# Designing a minibinder against a Streptomyces DUF3152 domain-containing protein

Target sequence: MGHGGVRTFERVSSGHADFVITLASPGTTAAWCAKSGLDTTEDNVSCDSASTERVMINAYRWAQGAKTFGDDKMHSYRQMLINHEVGHRLGHNHEICSKQGALAPVMMQQTKFLSTDGATCRANAWPFPKG

Starting binder: LHKLKYFLLIFNSLDEPGVIVPNLLKPFKSLKEAYEALKKDPLLREDIREFKRYYGDFEVDIEEMEVKEDEISAKVKLRKR

A model of the two together, with the target as the first chain:
């Protein structure tokens, strides 16, 4: 049982996953995301702008952080932002917290909450962690 | 105000060929200082420990970001090696 989570990312993206990662103002983020049919303006969210092959990280969220990670975990939150949107770029959809006390899947929408149907996960930035 | 440049740090697993985790945007004065931070910065040292635990041996590519008026960006190319 090797490092299955990282291996999964590679298999989805191998040979065809050239893209641009961009950190941008909310307005520029919204413009790029809208080209792929995504509206980021309500909550200043990030997006995978698939039709433009761009991962857009919204500078508002980058600067603001999230209470779900805590005030002293900005580093990890920023890692989560990047890895989450790259996950979309690589074909992964949103996931939920499936077990009380587990690490959140990186594809969980962790900015707003860490709980799903009575289970609460711990914030996590790493794709497919073993633990 | 002498200038910080922005860098994307991309962790490439050697144990799982072609696996890439483009994990961090970090400001440094230079590419040299970015590489030195991998040795000295406690947060990056912790990232390195976690990466090795999850994904094995690795190397880091460091890409300087292109800067425009209200965005910074880097191209990411997934590699098998």

All structures and effects on binding described here are computed by a model, not measured.

## The binder's strands, loops and second helix

Trial 1: Binder Lys75, in the fifth strand, only grazes target Phe19 and Val20. What does p.Lys75Val do?

Prediction: The variant performs about as well in silico as the starting design, which remains the running best. Valine rests against target Asp18, and lysine's charge appears dispensable at this stage.

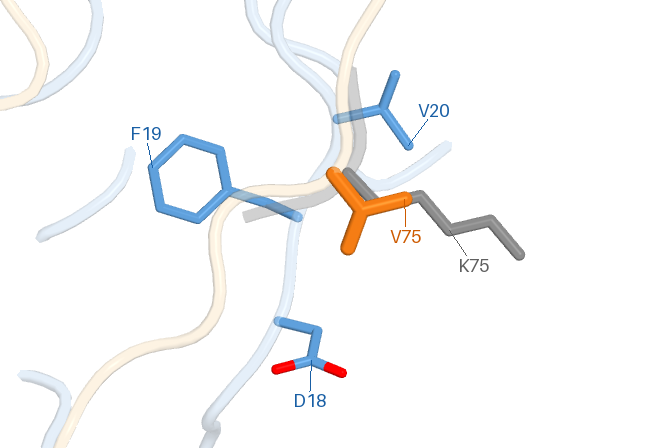
The p.Lys75Val change near target Asp18, Phe19 and Val20, with the old side chain gray, the new one orange and target residues blue. The close-ups each come from a single predicted structure, whose polar contacts are dashed; only those that persist from model to model count as bonds in the text.

Trial 2: Binder Leu8 lies against target Ile21, while binder Tyr55 contacts target Trp126 and Pro127 and hydrogen-bonds to the latter's backbone. How does p.Leu8Trp with p.Tyr55Ile fare?

Prediction: The pair underperforms badly in silico, with no reliable placement on the target. Tryptophan may crowd the strand, and isoleucine lacks tyrosine's ring and hydroxyl; either could be responsible.

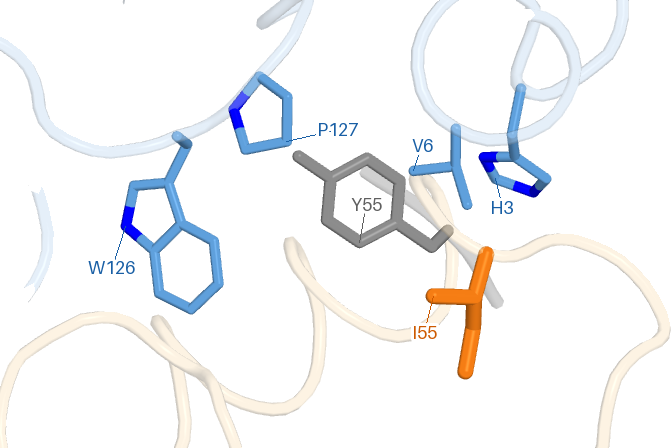
The p.Tyr55Ile change, overlaid on the earlier pose, near target Trp126 and Pro127.

Trial 3: Binder Pro17 has no lasting target contact, and binder Leu78 touches target Leu90. What follows from p.Pro17Leu and p.Leu78Ile in these loops?

Prediction: By the model, binding becomes far less likely, and the pose is uncertain. Losing proline may loosen one loop, or isoleucine's branching may fit the other poorly.

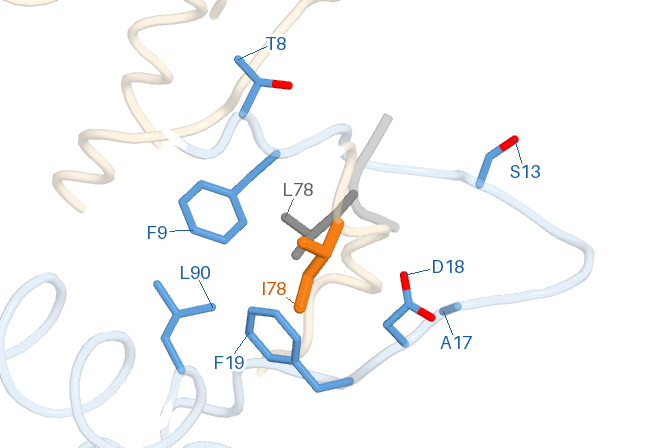
The p.Leu78Ile change near target Phe19 and Leu90.

Trial 4: Binder Pro22, in the second strand, sits against target Ile21 and Val86. What happens when p.Pro22Thr is combined with p.Pro17His, at the loop position without steady contacts?

Prediction: This variant falls far below the running best in silico and finds no dependable pose. Threonine's hydroxyl may suit the nonpolar patch poorly, although the loss of Pro17, shared with trial 3, could also explain it.

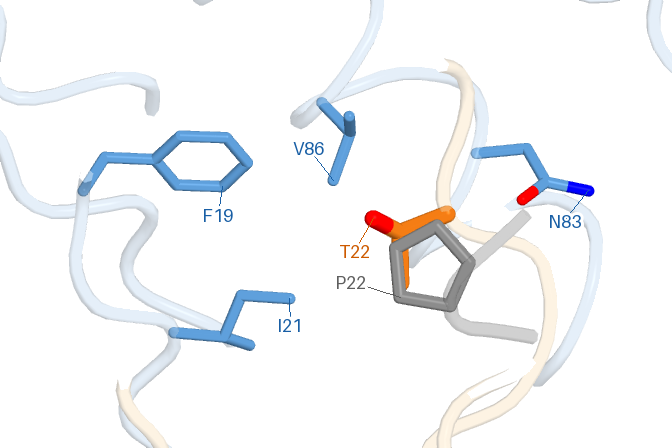
The p.Pro22Thr change near target Ile21, Asn83 and Val86.

Trial 5: Binder Glu50, in the second helix, leans on target Trp126. Does p.Glu50Asp matter?

Prediction: Modelled binding is about as likely as before, and Glu50 stays. Aspartate still reaches the tryptophan, suggesting that the length of an acidic side chain matters little here.

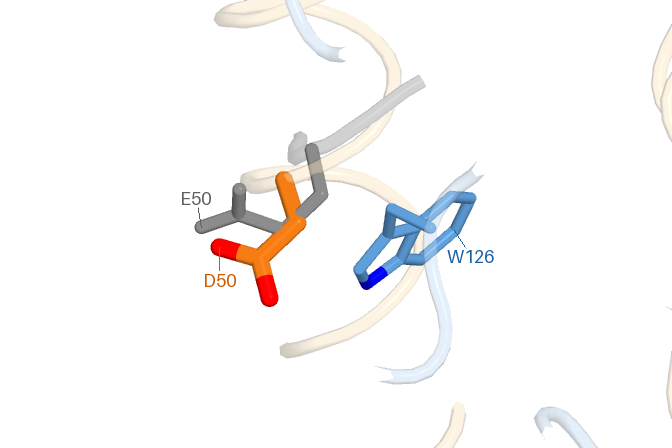
The p.Glu50Asp change beside target Trp126.

Trial 6: Binder Val19, in the second strand, just brushes target Val6 and Arg7. What is the effect of p.Val19Leu?

Prediction: In silico the two designs are roughly level, so valine is kept. Leucine meets target Phe128, but this nonpolar contact seems to add little.

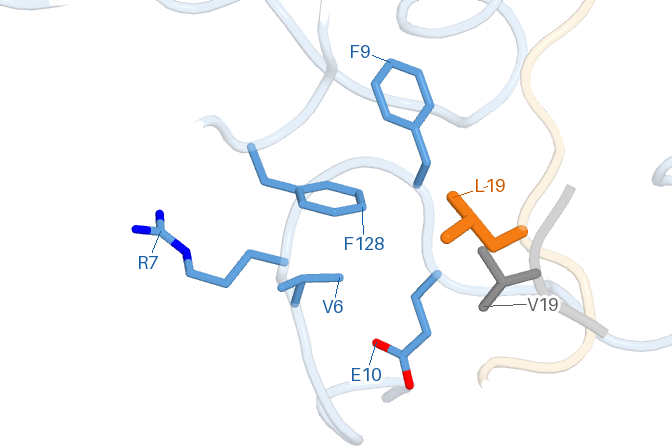
The p.Val19Leu change near target Val6, Arg7 and Phe128.

Trial 7: Binder Lys77, just past the fifth strand, rests against target Asp18. How does p.Lys77His compare?

Prediction: The model finds binding much less likely and cannot settle on a pose. Histidine is shorter and usually neutral, so it may complement aspartate less well, though that contact hardly explains so large a drop.

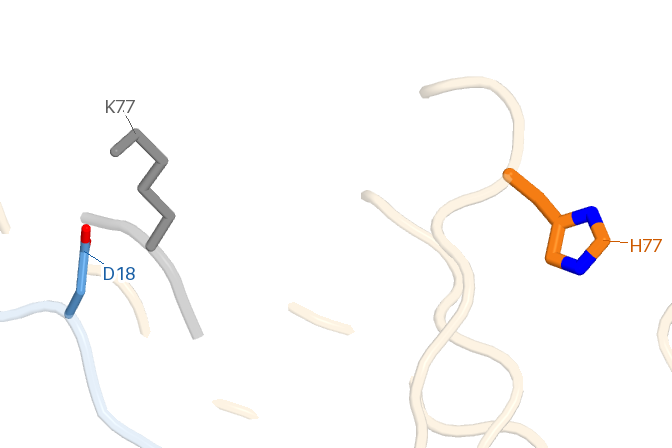
The p.Lys77His change, overlaid on the earlier pose, beside target Asp18.

Trial 8: Binder Ala74 pairs with target Ile21 through backbone hydrogen bonding. What comes of p.Ala74Asp?

Prediction: It underperforms by a wide margin in silico, leaving the binder's position unresolved. Aspartate is a poor strand former, and its charge is probably costly to bury beside nonpolar Ile21.

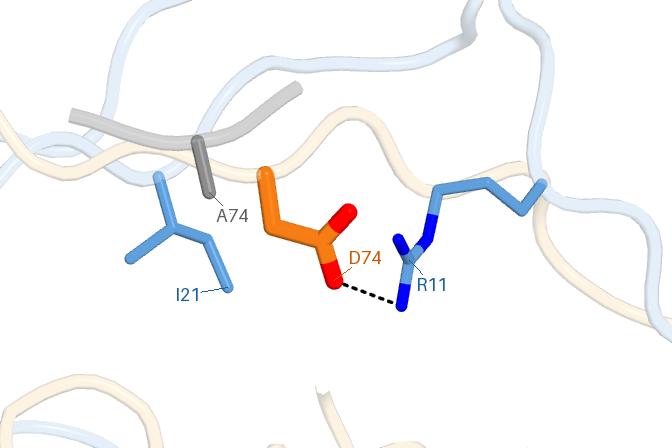
The p.Ala74Asp change near target Arg11 and Ile21.

## The second helix and the approach to target Ser25

Trial 9: Binder Tyr54 lies across target Trp126, Pro129 and Lys130. What does p.Tyr54Pro do to the design?

Prediction: Binding is far less likely, by the model, and no trustworthy complex emerges. Proline lacks the backbone NH used in helical hydrogen bonding, so it probably distorts the helix facing Trp126.

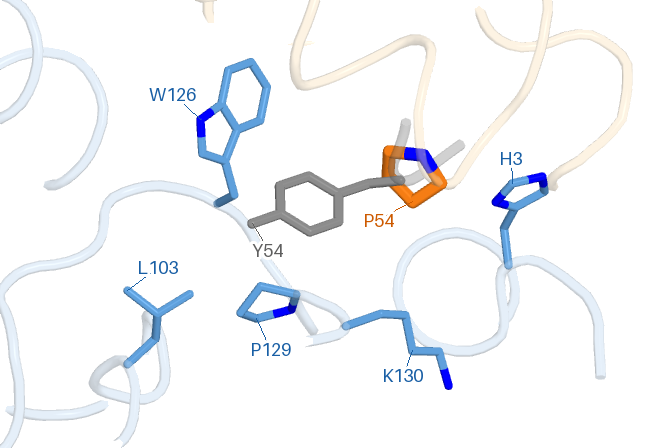
The p.Tyr54Pro change, overlaid on the earlier pose, near target Trp126, Pro129 and Lys130.

Trial 10: Binder Leu44, in the same helix, makes no persistent contact with the target. How does p.Leu44Ile perform?

Prediction: It outperforms the starting design in silico and becomes the running best, so Ile44 is carried forward. Isoleucine makes no steady target contact either. The contacts do not explain the gain, which might come from packing within the binder.

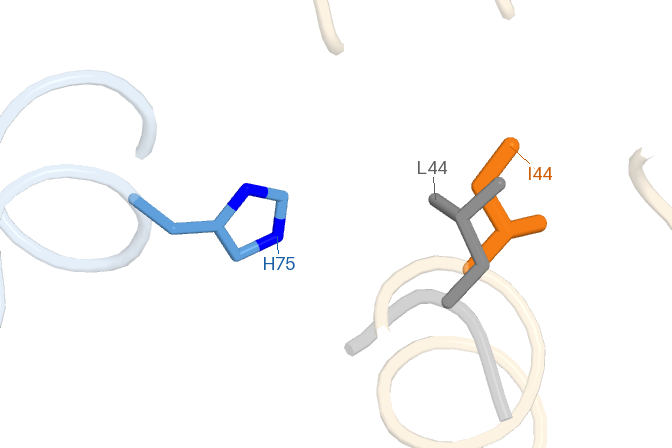
The p.Leu44Ile change with target His75 nearby.

Trial 11: Binder Tyr55 contacts target Trp126 and Pro127, while binder Asp70 hydrogen-bonds to target Ser25 and Thr28, including backbone pairing with Ser25. What results from p.Tyr55Leu plus p.Asp70Pro?

Prediction: The combination heavily underperforms the running best in silico, without a credible pose. Leucine cannot make tyrosine's hydrogen bond to the Pro127 backbone, and proline removes both the carboxylate and the backbone NH of Asp70. Either loss could account for the result.

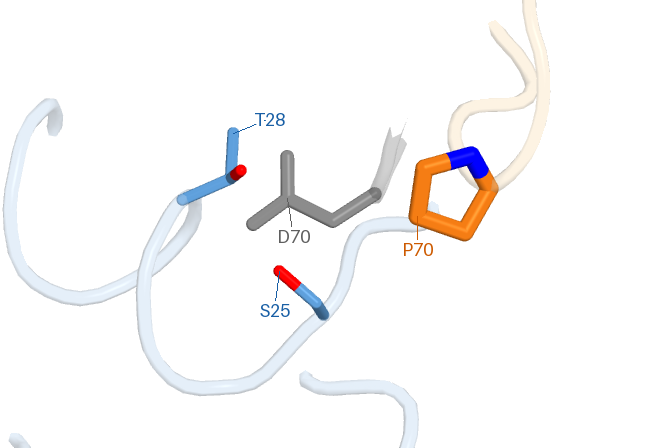
The p.Asp70Pro change near target Ser25 and Thr28.

## The fifth strand and the Trp126 patch

Trial 12: Binder Ser73 touches target Thr22, and binder Ala74 pairs with the backbone of target Ile21. How do p.Ser73Trp and p.Ala74Ile fare together?

Prediction: By the model, this variant is much less likely to bind, and its placement is unreliable. The added bulk may keep the strands apart. Trial 8 also hints that position 74 needs to stay small, but Trp73 could contribute here.

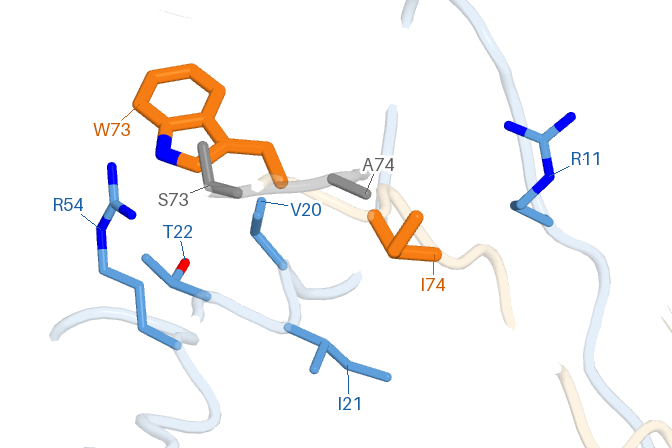
The p.Ser73Trp and p.Ala74Ile changes near target Val20, Ile21 and Thr22.

Trial 13: Binder Ile72 both presses against target Leu23 and hydrogen-bonds with its backbone. What is the outcome of p.Ile72Gln?

Prediction: In silico performance drops steeply, and the model cannot place the binder with confidence. Glutamine could in principle keep the backbone pairing, so the likely loss is the branched, nonpolar side chain that favors a strand and suits leucine.

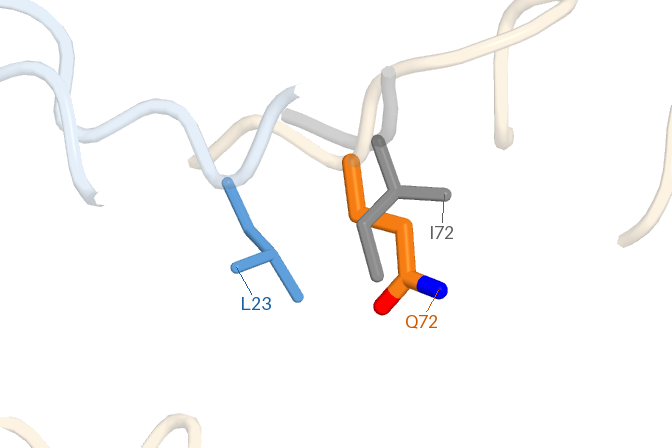
The p.Ile72Gln change beside target Leu23.

Trial 14: Binder Tyr54 still covers target Trp126, Pro129 and Lys130. What about p.Tyr54Leu?

Prediction: The variant roughly ties the running best in silico, and tyrosine stays. Leucine keeps Trp126 and Lys130 but loses Pro129; elsewhere, binder Val19 meets target Phe128 and binder Leu24 meets target His75. Alongside the proline result, this suggests that a helix-compatible hydrophobic residue suffices.

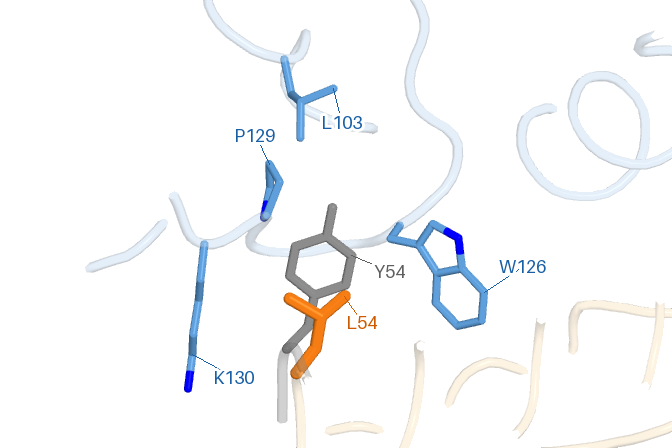
The p.Tyr54Leu change near target Trp126, Pro129 and Lys130.

Trial 15: Binder Ile72 pairs with target Leu23, and binder Ser73 sits against target Thr22. What happens when p.Ile72Gln is joined by p.Ser73Gly?

Prediction: Modelled binding is far less likely than for the running best, with no convincing pose. Gln72 alone had a similar effect, so it is probably sufficient, and little can be concluded about glycine.

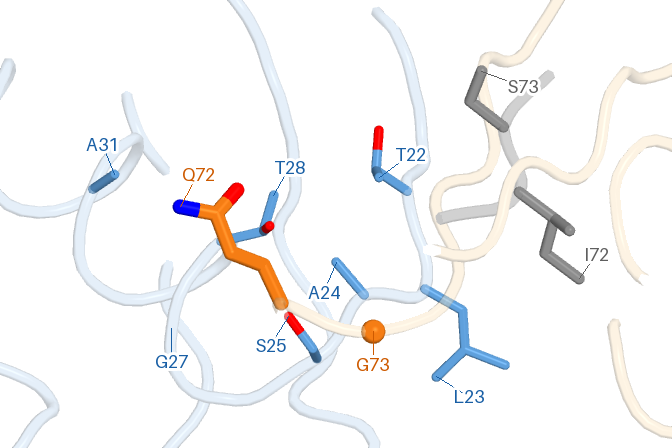
The p.Ile72Gln and p.Ser73Gly changes, overlaid on the earlier pose, near target Thr22, Leu23 and Ala24.

## Around the second and fourth strands

Trial 16: In the running best, binder Pro22 contacts target Ile21 and Ile82, and binder Glu50 contacts target Trp126. How does p.Pro22Ile with p.Glu50Leu perform?

Prediction: The pair outperforms the running best in silico, and both changes are carried forward. Ile22 keeps the nonpolar contacts and adds a backbone hydrogen bond to target Asn83, plausibly through the NH that proline lacks. Leu50 offers Trp126 a hydrophobic partner, and elsewhere binder Lys75 forms a salt bridge with target Asp18. Neither change was tested alone, so the credit cannot be divided.

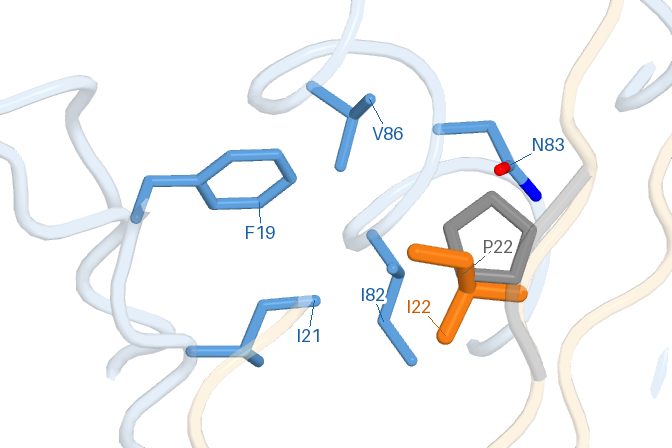
The p.Pro22Ile change near target Ile21, Ile82 and Asn83.

Trial 17: Binder Val67, in the fourth strand, has no regular contact with the target. What does p.Val67Asn bring?

Prediction: By the model, binding becomes more likely, and the change is kept. Asn67 also stays clear of the target, while binder Asn23 gains a hydrogen bond to target Gln79. The effect is presumably indirect, and the contacts do not show how it arises.

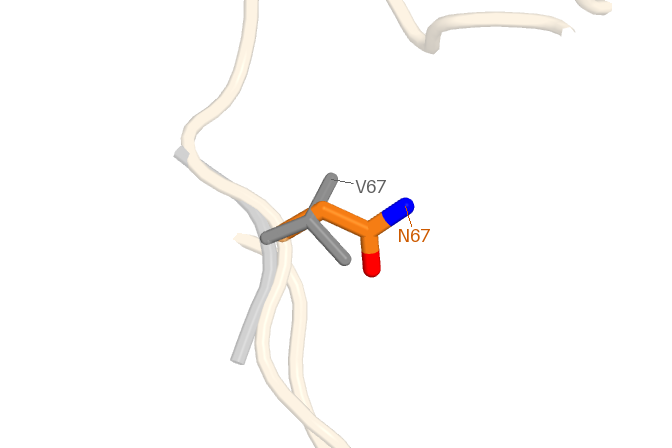
The p.Val67Asn change, with no target residue close enough to draw.

## What this target wants from a binder

The best design overall carries p.Pro22Ile, p.Leu44Ile, p.Glu50Leu and p.Val67Asn. It far outperforms the starting design in silico, and its predicted interface is confident.

Final binder: LHKLKYFLLIFNSLDEPGVIVINLLKPFKSLKEAYEALKKDPLIREDIRLFKRYYGDFEVDIEEMENKEDEISAKVKLRKR

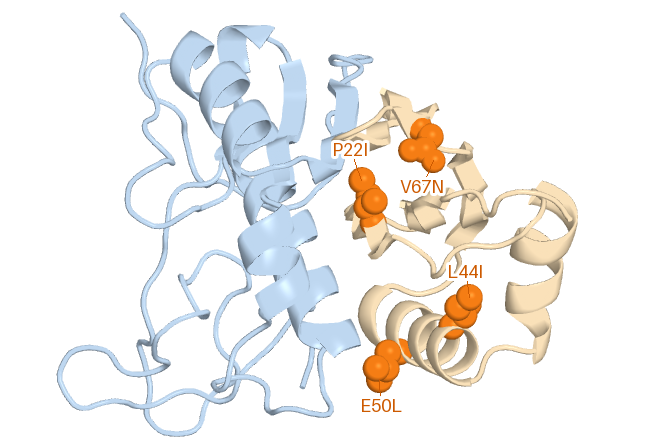
The final complex, with the target pale blue, the binder pale orange and the changed side chains as orange spheres.

The predictions favor a binder that extends the target's sheet, with binder Asp70, Ile72, Ala74 and Val76 pairing with the backbones of target Ser25, Leu23, Ile21 and Phe19. They favor a branched hydrophobic residue at binder position 72, a small one at 74 and lysine at 77, beside target Asp18. Binder Asp70 adds hydrogen bonding to target Thr28.

Against target Trp126, the favored helix presents nonpolar and aromatic side chains: binder Leu50, Phe51, Tyr54 and Tyr55. Position 54 also accepts leucine, while Tyr55, which hydrogen-bonds to target Pro127, was never replaced alone. Between these patches, binder Ile22 supplies nonpolar packing, and binder Asn23 and Asp47 hydrogen-bond to target Gln79 and His75, respectively.

The model disfavors glutamine at binder position 72, aspartate at 74, histidine at 77 and proline at 54. Paired changes also suggest caution about replacing binder Pro17 or adding bulk at 73 and 74. The predicted gains at 44 and 67 show that positions without steady target contact are worth exploring too.